Side-chain choices in a minibinder against Lactobacillus dihydrofolate reductase

The target was dihydrofolate reductase from Lactobacillus, the enzyme that reduces dihydrofolate to tetrahydrofolate.

Target sequence: MIRFIWAEDEDGCIGYRGALPWHLPADLKHFKELTSNHIIVMGRKTFDSFPGLLPKRKHIILSTNPILQRRYQDNSRVKVFSQIKQLKNWIEDHTEETIDIIGGAEVFKEFKDDVDVLEKTKIHHIFKCDTWMPELKYEDFKLVNSESHRPDENNKFDYDFLEYKRI

The binder was a helical miniprotein of 78 residues, starting from this sequence: MKKLEELSIELGELGMEASEKAIDRGEEKFIKLIFKIFKLGMFFYEEFGGEDQPESALKQIEKDLRELIAEAKKILAQ

The two are predicted to dock like this:
Amino acid sequence: MIRFIWAEDEDGCIGYRGALPWHLPADLKHFKELTSNHIIVMGRKTFDSFPGLLPKRKHIILSTNPILQRRYQDNSRVKVFSQIKQLKNWIEDHTEETIDIIGGAEVFKEFKDDVDVLEKTKIHHIFKCDTWMPELKYEDFKLVNSESHRPDENNKFDYDFLEYKRI
Amino acid sequence: MKKLEELSIELGELGMEASEKAIDRGEEKFIKLIFKIFKLGMFFYEEFGGEDQPESALKQIEKDLRELIAEAKKILAQ
């Protein structure tokens, strides 16, 4: 099963200069809860944005950087692919697993036709942006869950957790 | 834990300000600041969200948050 896990603003923004342009602790907690004990798939820039390996997750990284490959070659929680075709073949051999694709934009684009579940956080604000979520055919999906949240002491924006399943 | 969450919120607000200044001025120091803030924020919620931690770890993350908040205020005042 392939899932997309991401957050976007009202305009579909998913990043600015390699970082999230918002601070939303509820979404970081939501991300941890969704992805724990799963395989997470990401590009190098997304991986570089993390403070290191995330607990209780297997990291699959798409990168041509040979230093990254060598650094993690003996780590059972990490696998590095230099080519998208190798990554796709590996995913096809692991269909019994839950595979969470977590970005960036190019990795989402490569799997947009293969994804089964969308776990979207929609943030009701417009941020400065240089990276957007690729266009998805939402007509191919059914909204199956929606949780709306108002700002609170720790979270300064309105946001929704939205789950879509492919029809 | 309430104290740490308040520090995390303050740091996030400084991160939003850094984003605005990076756009307005294009200076590398604001971009680097945004990156530091995100990494510490993610570390905080991945390691401390929903799990008990030893007192020494709580003191260390509080120190790290306070130090980055002070650094952020200094950079943003320039």

The site on the target consisted largely of loops: Y16 to H23, F50 to R57, F127 and K128, and E153 to F157. Helices contributed P25, L28, K29, F31, K32, D48 and S49. All structures and effects on binding came from a predictive model, and none was measured.

Each step made several substitutions in the running best, initially the starting design, and was compared with it. Below, substituted residues and numbered positions belong to the binder, and the residues they touch belong to the target.

Step 1. The substitutions were K to G at position 2, F to L at position 38 and E to S at position 46. K2 had no steady contact, F38 lay against target L20 and S49, and E46 touched target K32 and L54 and formed a salt bridge with R57. Predicted binding was weaker. The model could not place this variant confidently, so its contacts offered no explanation.

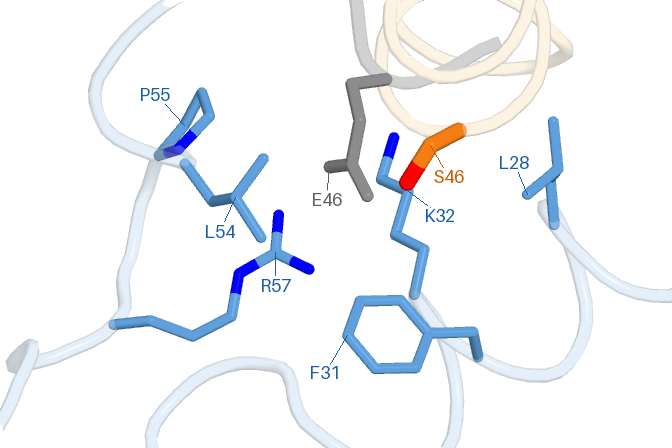
E to S at position 46, with the old side chain gray, the new one orange and target residues, including K32, L54 and R57, blue. The close-ups each come from a single predicted structure, whose polar contacts are dashed; some don't hold up in repeat predictions, and the text doesn't count them.

Step 2. I to W at position 9 came with E to R at position 46. I9 had rested on target N154, and E46 had paired with R57. The variant ranked worse and had no reliable pose. An arginine facing target R57 may have been repelled, although the bulky tryptophan could also have contributed.

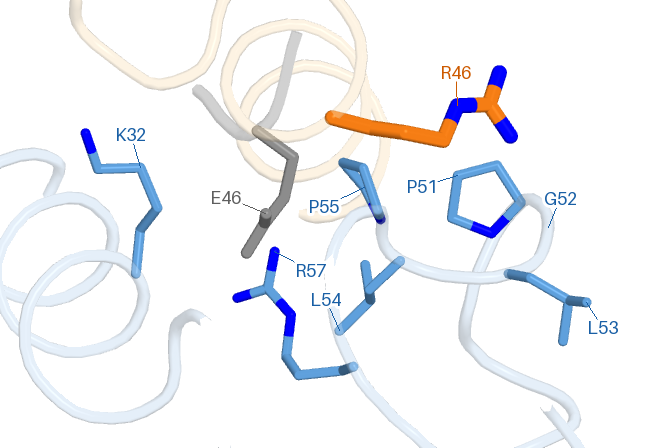
E to R at position 46, near target K32, L54 and R57.

Step 3. E to N at position 46 and E to Q at position 51 replaced the acidic partners of target R57 and K56 with amides. This was predicted to impair binding. The binder's placement was uncertain, so the loss of charge pairing was only a plausible cause.

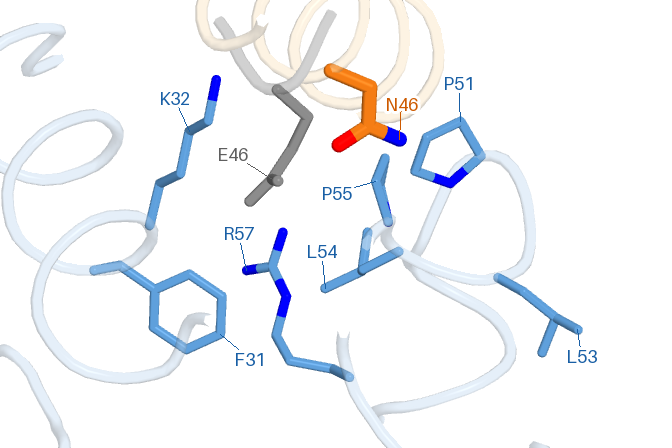
E to N at position 46, laid onto the earlier design's pose beside target K32, L54 and R57.

Step 4. Y to F at position 45 accompanied E to P at position 46. Y45 had touched target P25 and L28, next to the salt bridge made by E46. By the model, the variant was less likely to bind. No confident complex emerged; proline removed the charge and may also have distorted the second helix.

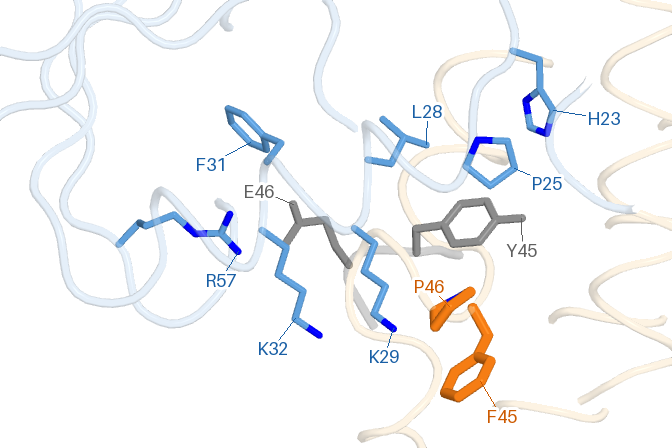
Y to F at position 45 and E to P at position 46, laid onto the earlier design's pose near target P25, L28 and R57.

Step 5. This step combined I to N at position 9, I to Y at position 23 and F to Y at position 35. On the target, I9 had touched N154, I23 had touched Y16 and K128, and F35 had touched S49. Predicted binding was far stronger, and the variant became the running best. Those contacts remained, while N9 added hydrogen bonds to H23 and N154, Y23 a backbone hydrogen bond with Y16, and Y35 hydrogen bonds to the backbone of D48 and S49. Pairing polar groups without giving up packing probably helped, though no single substitution could be credited.

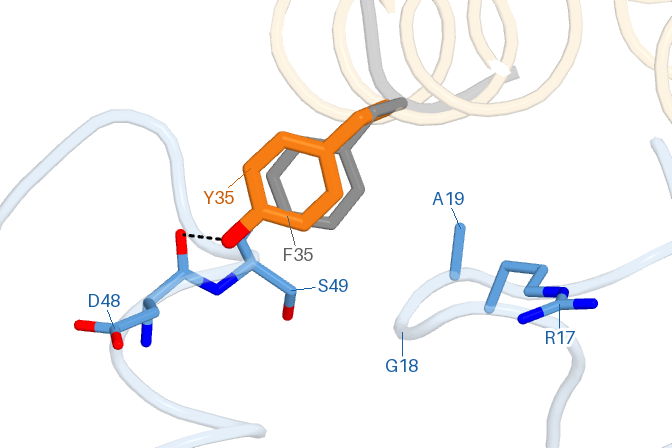
F to Y at position 35, near target R17, D48 and S49.

Step 6. Next came E to N at position 13, F to I at position 38 and E to Q at position 46. E13 had grazed target K156, F38 had covered A19, L20 and S49, and E46 had paired with R57. The design ranked far worse. N13 just reached target H23, I38 retained only A19, and Q46 made a hydrogen bond to R57 in place of the salt bridge. Both reduced packing and lost charge were likely costs.

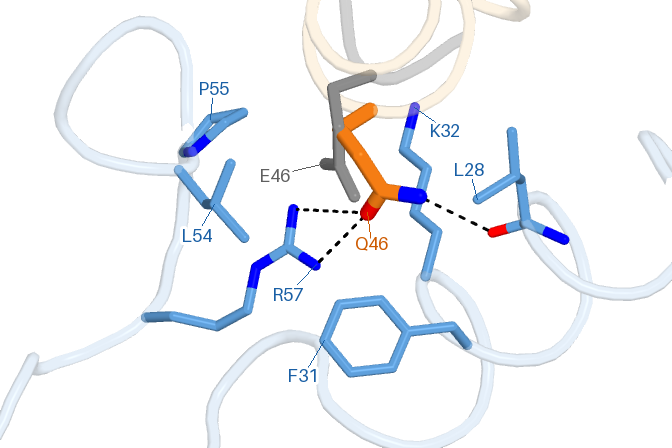
E to Q at position 46, among target L28, F31, K32, L54 and R57.

Step 7. The substitutions were E to D at position 20, F to I at position 43 and E to D at position 46. E20 had brushed target K128, F43 had lain on P51, and E46 had bridged to R57. Predicted binding was about the same, and the running best stayed. All three contacts survived, although D46 no longer reached L54. This suggested that charge mattered more than length at position 46.

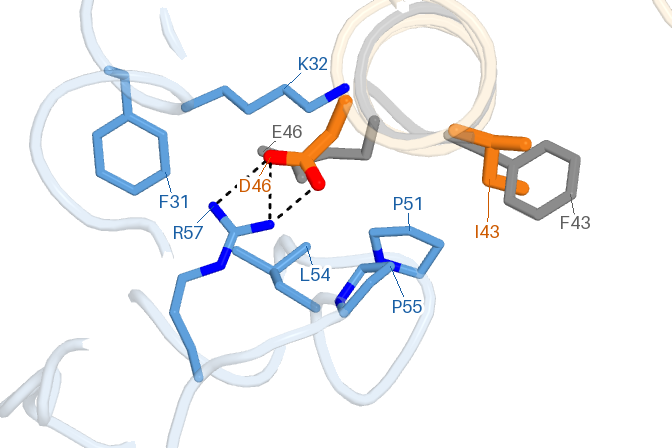
F to I at position 43 and E to D at position 46, near target P51, L54 and R57.

Step 8. F to H at position 38 was paired with G to V at position 41. F38 had contacted target A19, L20 and S49, whereas G41 had no steady partner. The pair was predicted to improve binding and was carried forward. H38 kept the same neighbors, and V41 lightly touched target H23 and L28. Valine may have filled a little space or steadied the helix relative to glycine, but its effect was not isolated.

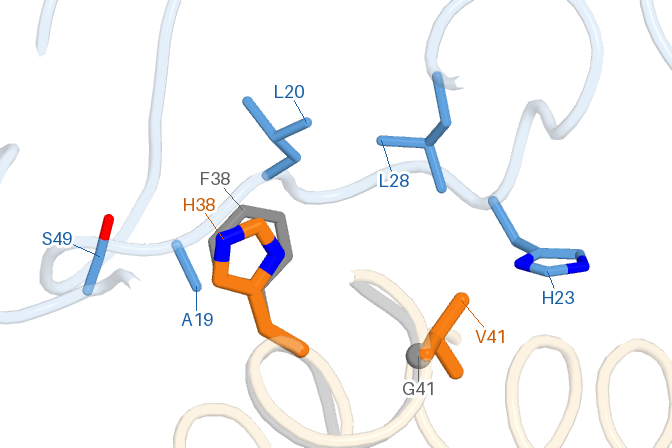
F to H at position 38 and G to V at position 41, with target A19, L20, H23, L28 and S49.

Step 9. Y to Q at position 35 came with G to V at position 49. In the running best, Y35 rested on target G18, and G49, in a loop, made a backbone hydrogen bond with K32. The variant was expected to be a stronger binder and became the running best. Q35 hydrogen-bonded to the backbone of target R17, and V49 preserved the bond with K32. Elsewhere, binder S19, I34 and Y45 gained contacts with target Y16, R17 and K32, respectively, so the benefit may have been spread across the interface.

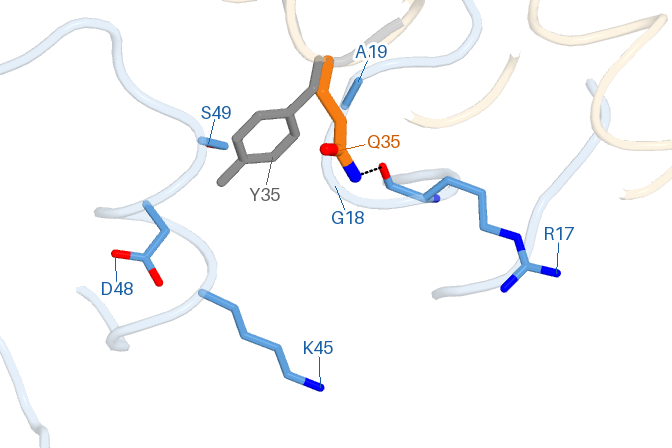
Y to Q at position 35, near target R17, G18 and A19.

Step 10. This step made N to T at position 9 and H to Y at position 38. N9 had hydrogen-bonded to target H23 and N154, and H38 had sat against A19, L20 and S49. The ranking hardly moved, and neither substitution was kept. T9 held only the bond to N154, while Y38 packed as histidine had, suggesting that this patch accepted several kinds of ring.

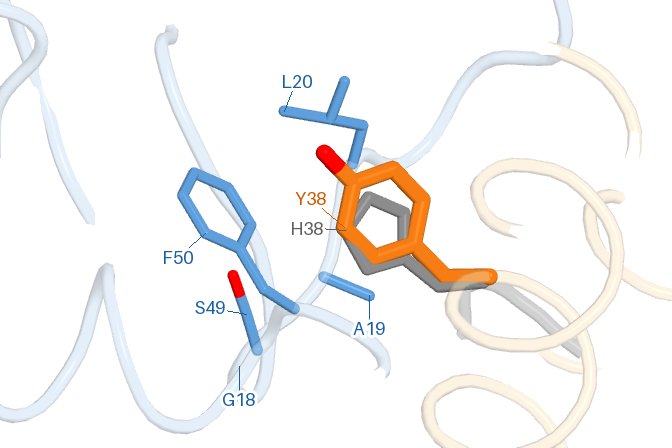
H to Y at position 38, beside target A19, L20 and S49.

Step 11. M to Q at position 16 joined A to I at position 22 and Q to E at position 35. M16 had packed against target W22, H23 and F157, A22 had grazed Y16, and Q35 had bonded to the R17 backbone. Predicted binding weakened. Q16 stayed on W22 and F157 and bonded to the H23 backbone, and I22 met Y16 and R17, but E35 lost steady contact. That loss, or a polar amide between aromatic rings, may have outweighed the additions.

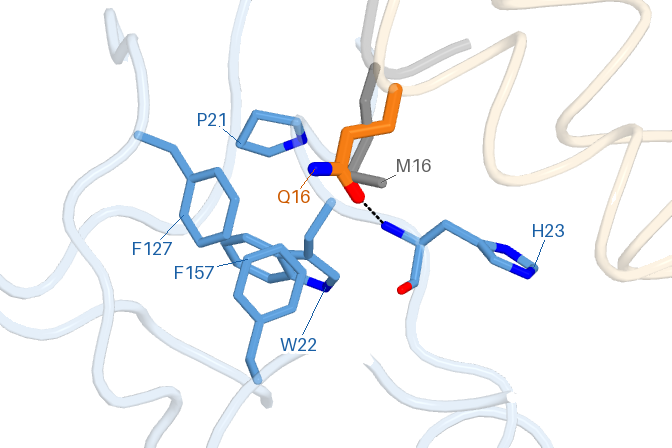
M to Q at position 16, near target W22, H23 and F157.

Step 12. The substitutions were K to M at position 2, I to R at position 31 and K to L at position 39. K2 had no steady partner, I31 had touched target R17, and K39 had lain along S49, F50 and P51 while hydrogen-bonding to the D48 backbone. By the model, this variant was far less likely to bind. M2 remained free and R31 still touched R17, but L39 kept only F50 and P51. The missing hydrogen bond was one likely cause, and bringing two arginines together was another.

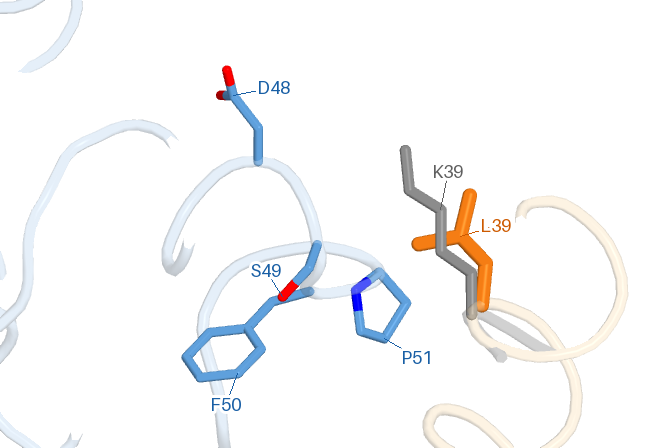
K to L at position 39, beside target D48, S49, F50 and P51.

Step 13. H to F at position 38, K to D at position 39 and V to S at position 41 altered one turn of the second helix. H38 had touched target A19, L20 and S49, K39 had spanned D48 to P51, and V41 had brushed H23 and L28. The design ranked worse. F38 kept the ring's contacts, but D39 touched only P51 and S41 had no steady contact. Aspartate was probably a poor match, being short and unable to donate lysine's hydrogen bond.

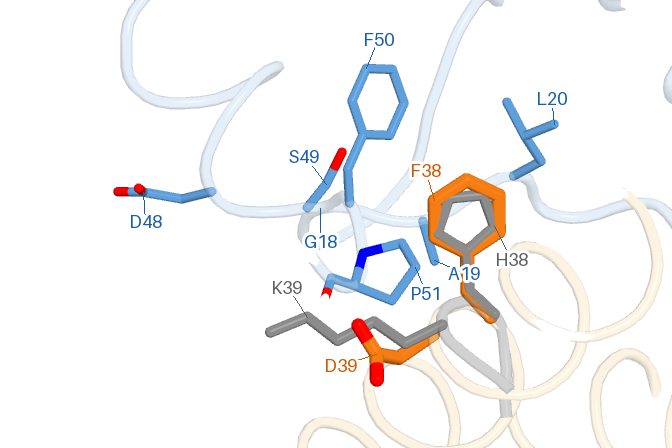
H to F at position 38 and K to D at position 39, near target A19, L20, D48, S49 and P51.

Step 14. S to Q at position 8 came with Y to H at position 23 and K to F at position 39. S8 had grazed target H23, Y23 had packed against Y16 and K128, and K39 had bonded to the D48 backbone. Predicted binding was far weaker. Q8 gained a hydrogen bond to target H23, but the binder's new histidine stopped packing against Y16, despite keeping the backbone bond. F39 touched only F50 and P51, so losses at either position could have been responsible.

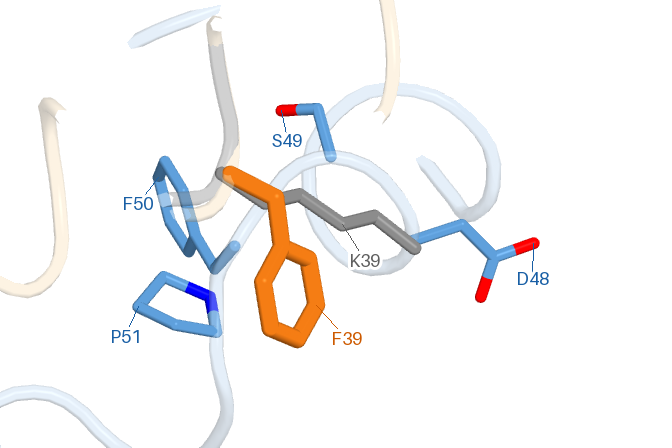
K to F at position 39, with target D48, S49, F50 and P51.

Step 15. E to W at position 13 and E to W at position 20 changed the first helix. E13 had lightly touched target K156, and E20 had leaned on K128. The result was expected to be a weaker binder. W13 packed against target H23 and K156, while W20 scarcely reached K128. The added bulk perhaps failed to make up for removing negative charge near two lysines.

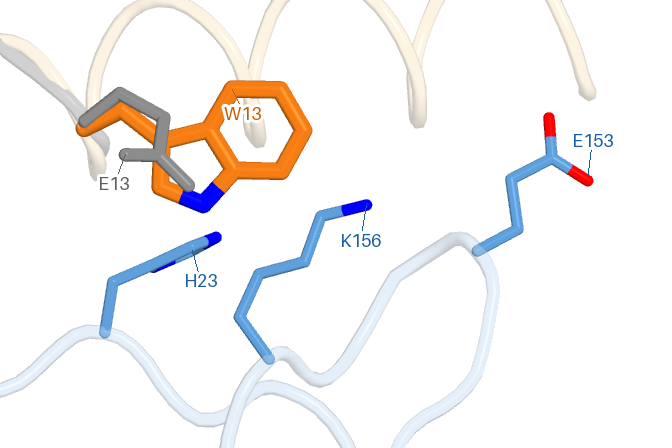
E to W at position 13, near target H23, E153 and K156.

Step 16. L to I at position 33 accompanied K to Y at position 39. L33 had no steady contact, while K39 had engaged target D48 through P51. The pair was predicted to impair binding. I33 also stayed clear of the target, and Y39 kept S49 and P51 but lost F50 and the bond to D48. Losing lysine was the likelier cause, though an effect of I33 on the helix remained possible.

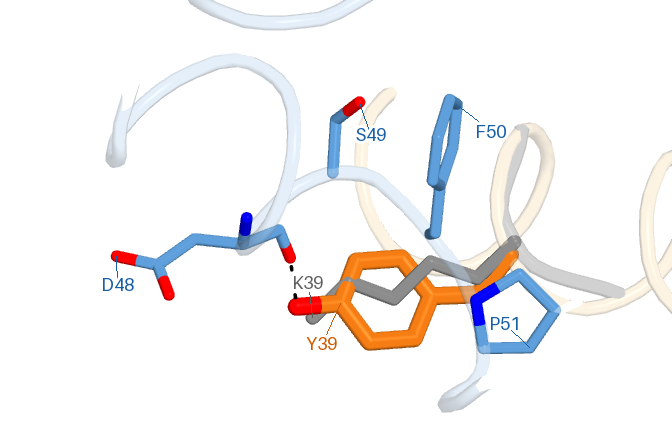
K to Y at position 39, beside target D48, S49, F50 and P51.

Step 17. This step combined N to D at position 9, E to R at position 46 and V to L at position 49. N9 had bonded to target H23 and N154, E46 to R57, and the V49 backbone to K32. It ranked far worse. D9 and L49 preserved their hydrogen bonds, whereas R46 left K32, L54 and R57 for L28 and F31. The contacts pointed to the charge reversal as the most likely cause.

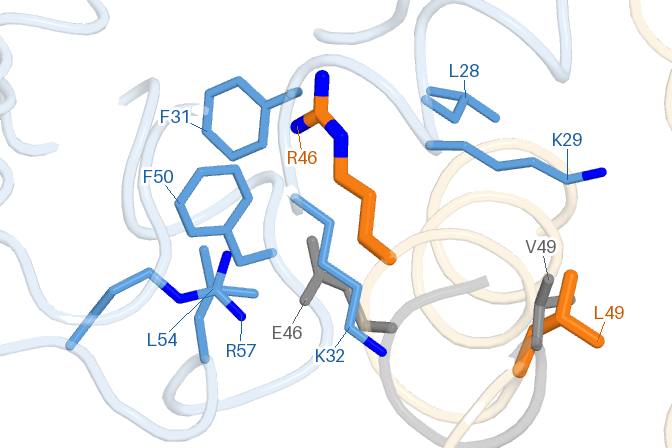
E to R at position 46 and V to L at position 49, near target L28, F31, K32 and R57.

Step 18. Y to F at position 23 was paired with M to F at position 42. Y23 had contacted target Y16 and K128, and M42 had nestled against F50, P51 and L54. Predicted binding was essentially unchanged, and the running best was retained. F23 kept tyrosine's contacts, suggesting that the hydroxyl was dispensable. F42 additionally reached target L28 and F31, with no evident net benefit.

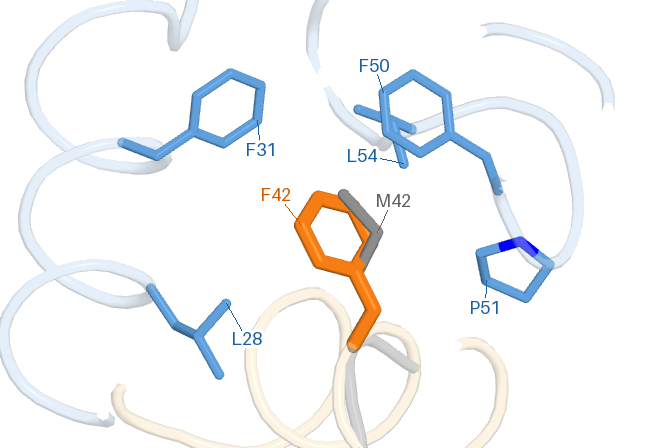
M to F at position 42, among target L28, F31, F50, P51 and L54.

The overall best was the design from step 9, which ranked far better than the start and had a confidently predicted interface. It differed from the start by carrying N9, Y23, Q35, H38, V41 and V49.

Final sequence: MKKLEELSNELGELGMEASEKAYDRGEEKFIKLIQKIHKLVMFFYEEFVGEDQPESALKQIEKDLRELIAEAKKILAQ

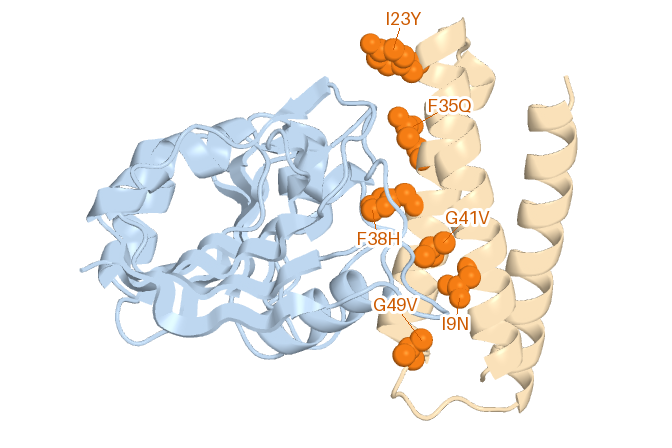
The whole final complex, with the target pale blue, the binder pale orange and the side chains that differ from the start as orange spheres.

Because substitutions always came in groups, the preferences at single positions were inferences. Most consistently, the predictions favored an acid at position 46, facing target R57, and lysine at position 39, reaching the D48 backbone. Around these they favored hydrophobic side chains at positions 42 and 43 near target P51, methionine at position 16 against W22 and F157, and rings at position 23 against Y16 and position 38 against A19, L20 and S49. Polar hydrogen-bonding side chains suited positions 9 and 35, and the best-ranked designs had valine in place of glycine at positions 41 and 49.

The predictions argued against a neutral or positive residue at position 46, and against aliphatic, aromatic or acidic replacements at position 39. More tentatively, they disfavored aliphatic residues at position 38, an acid at position 35, and tryptophans in place of the glutamates near target K128 and K156.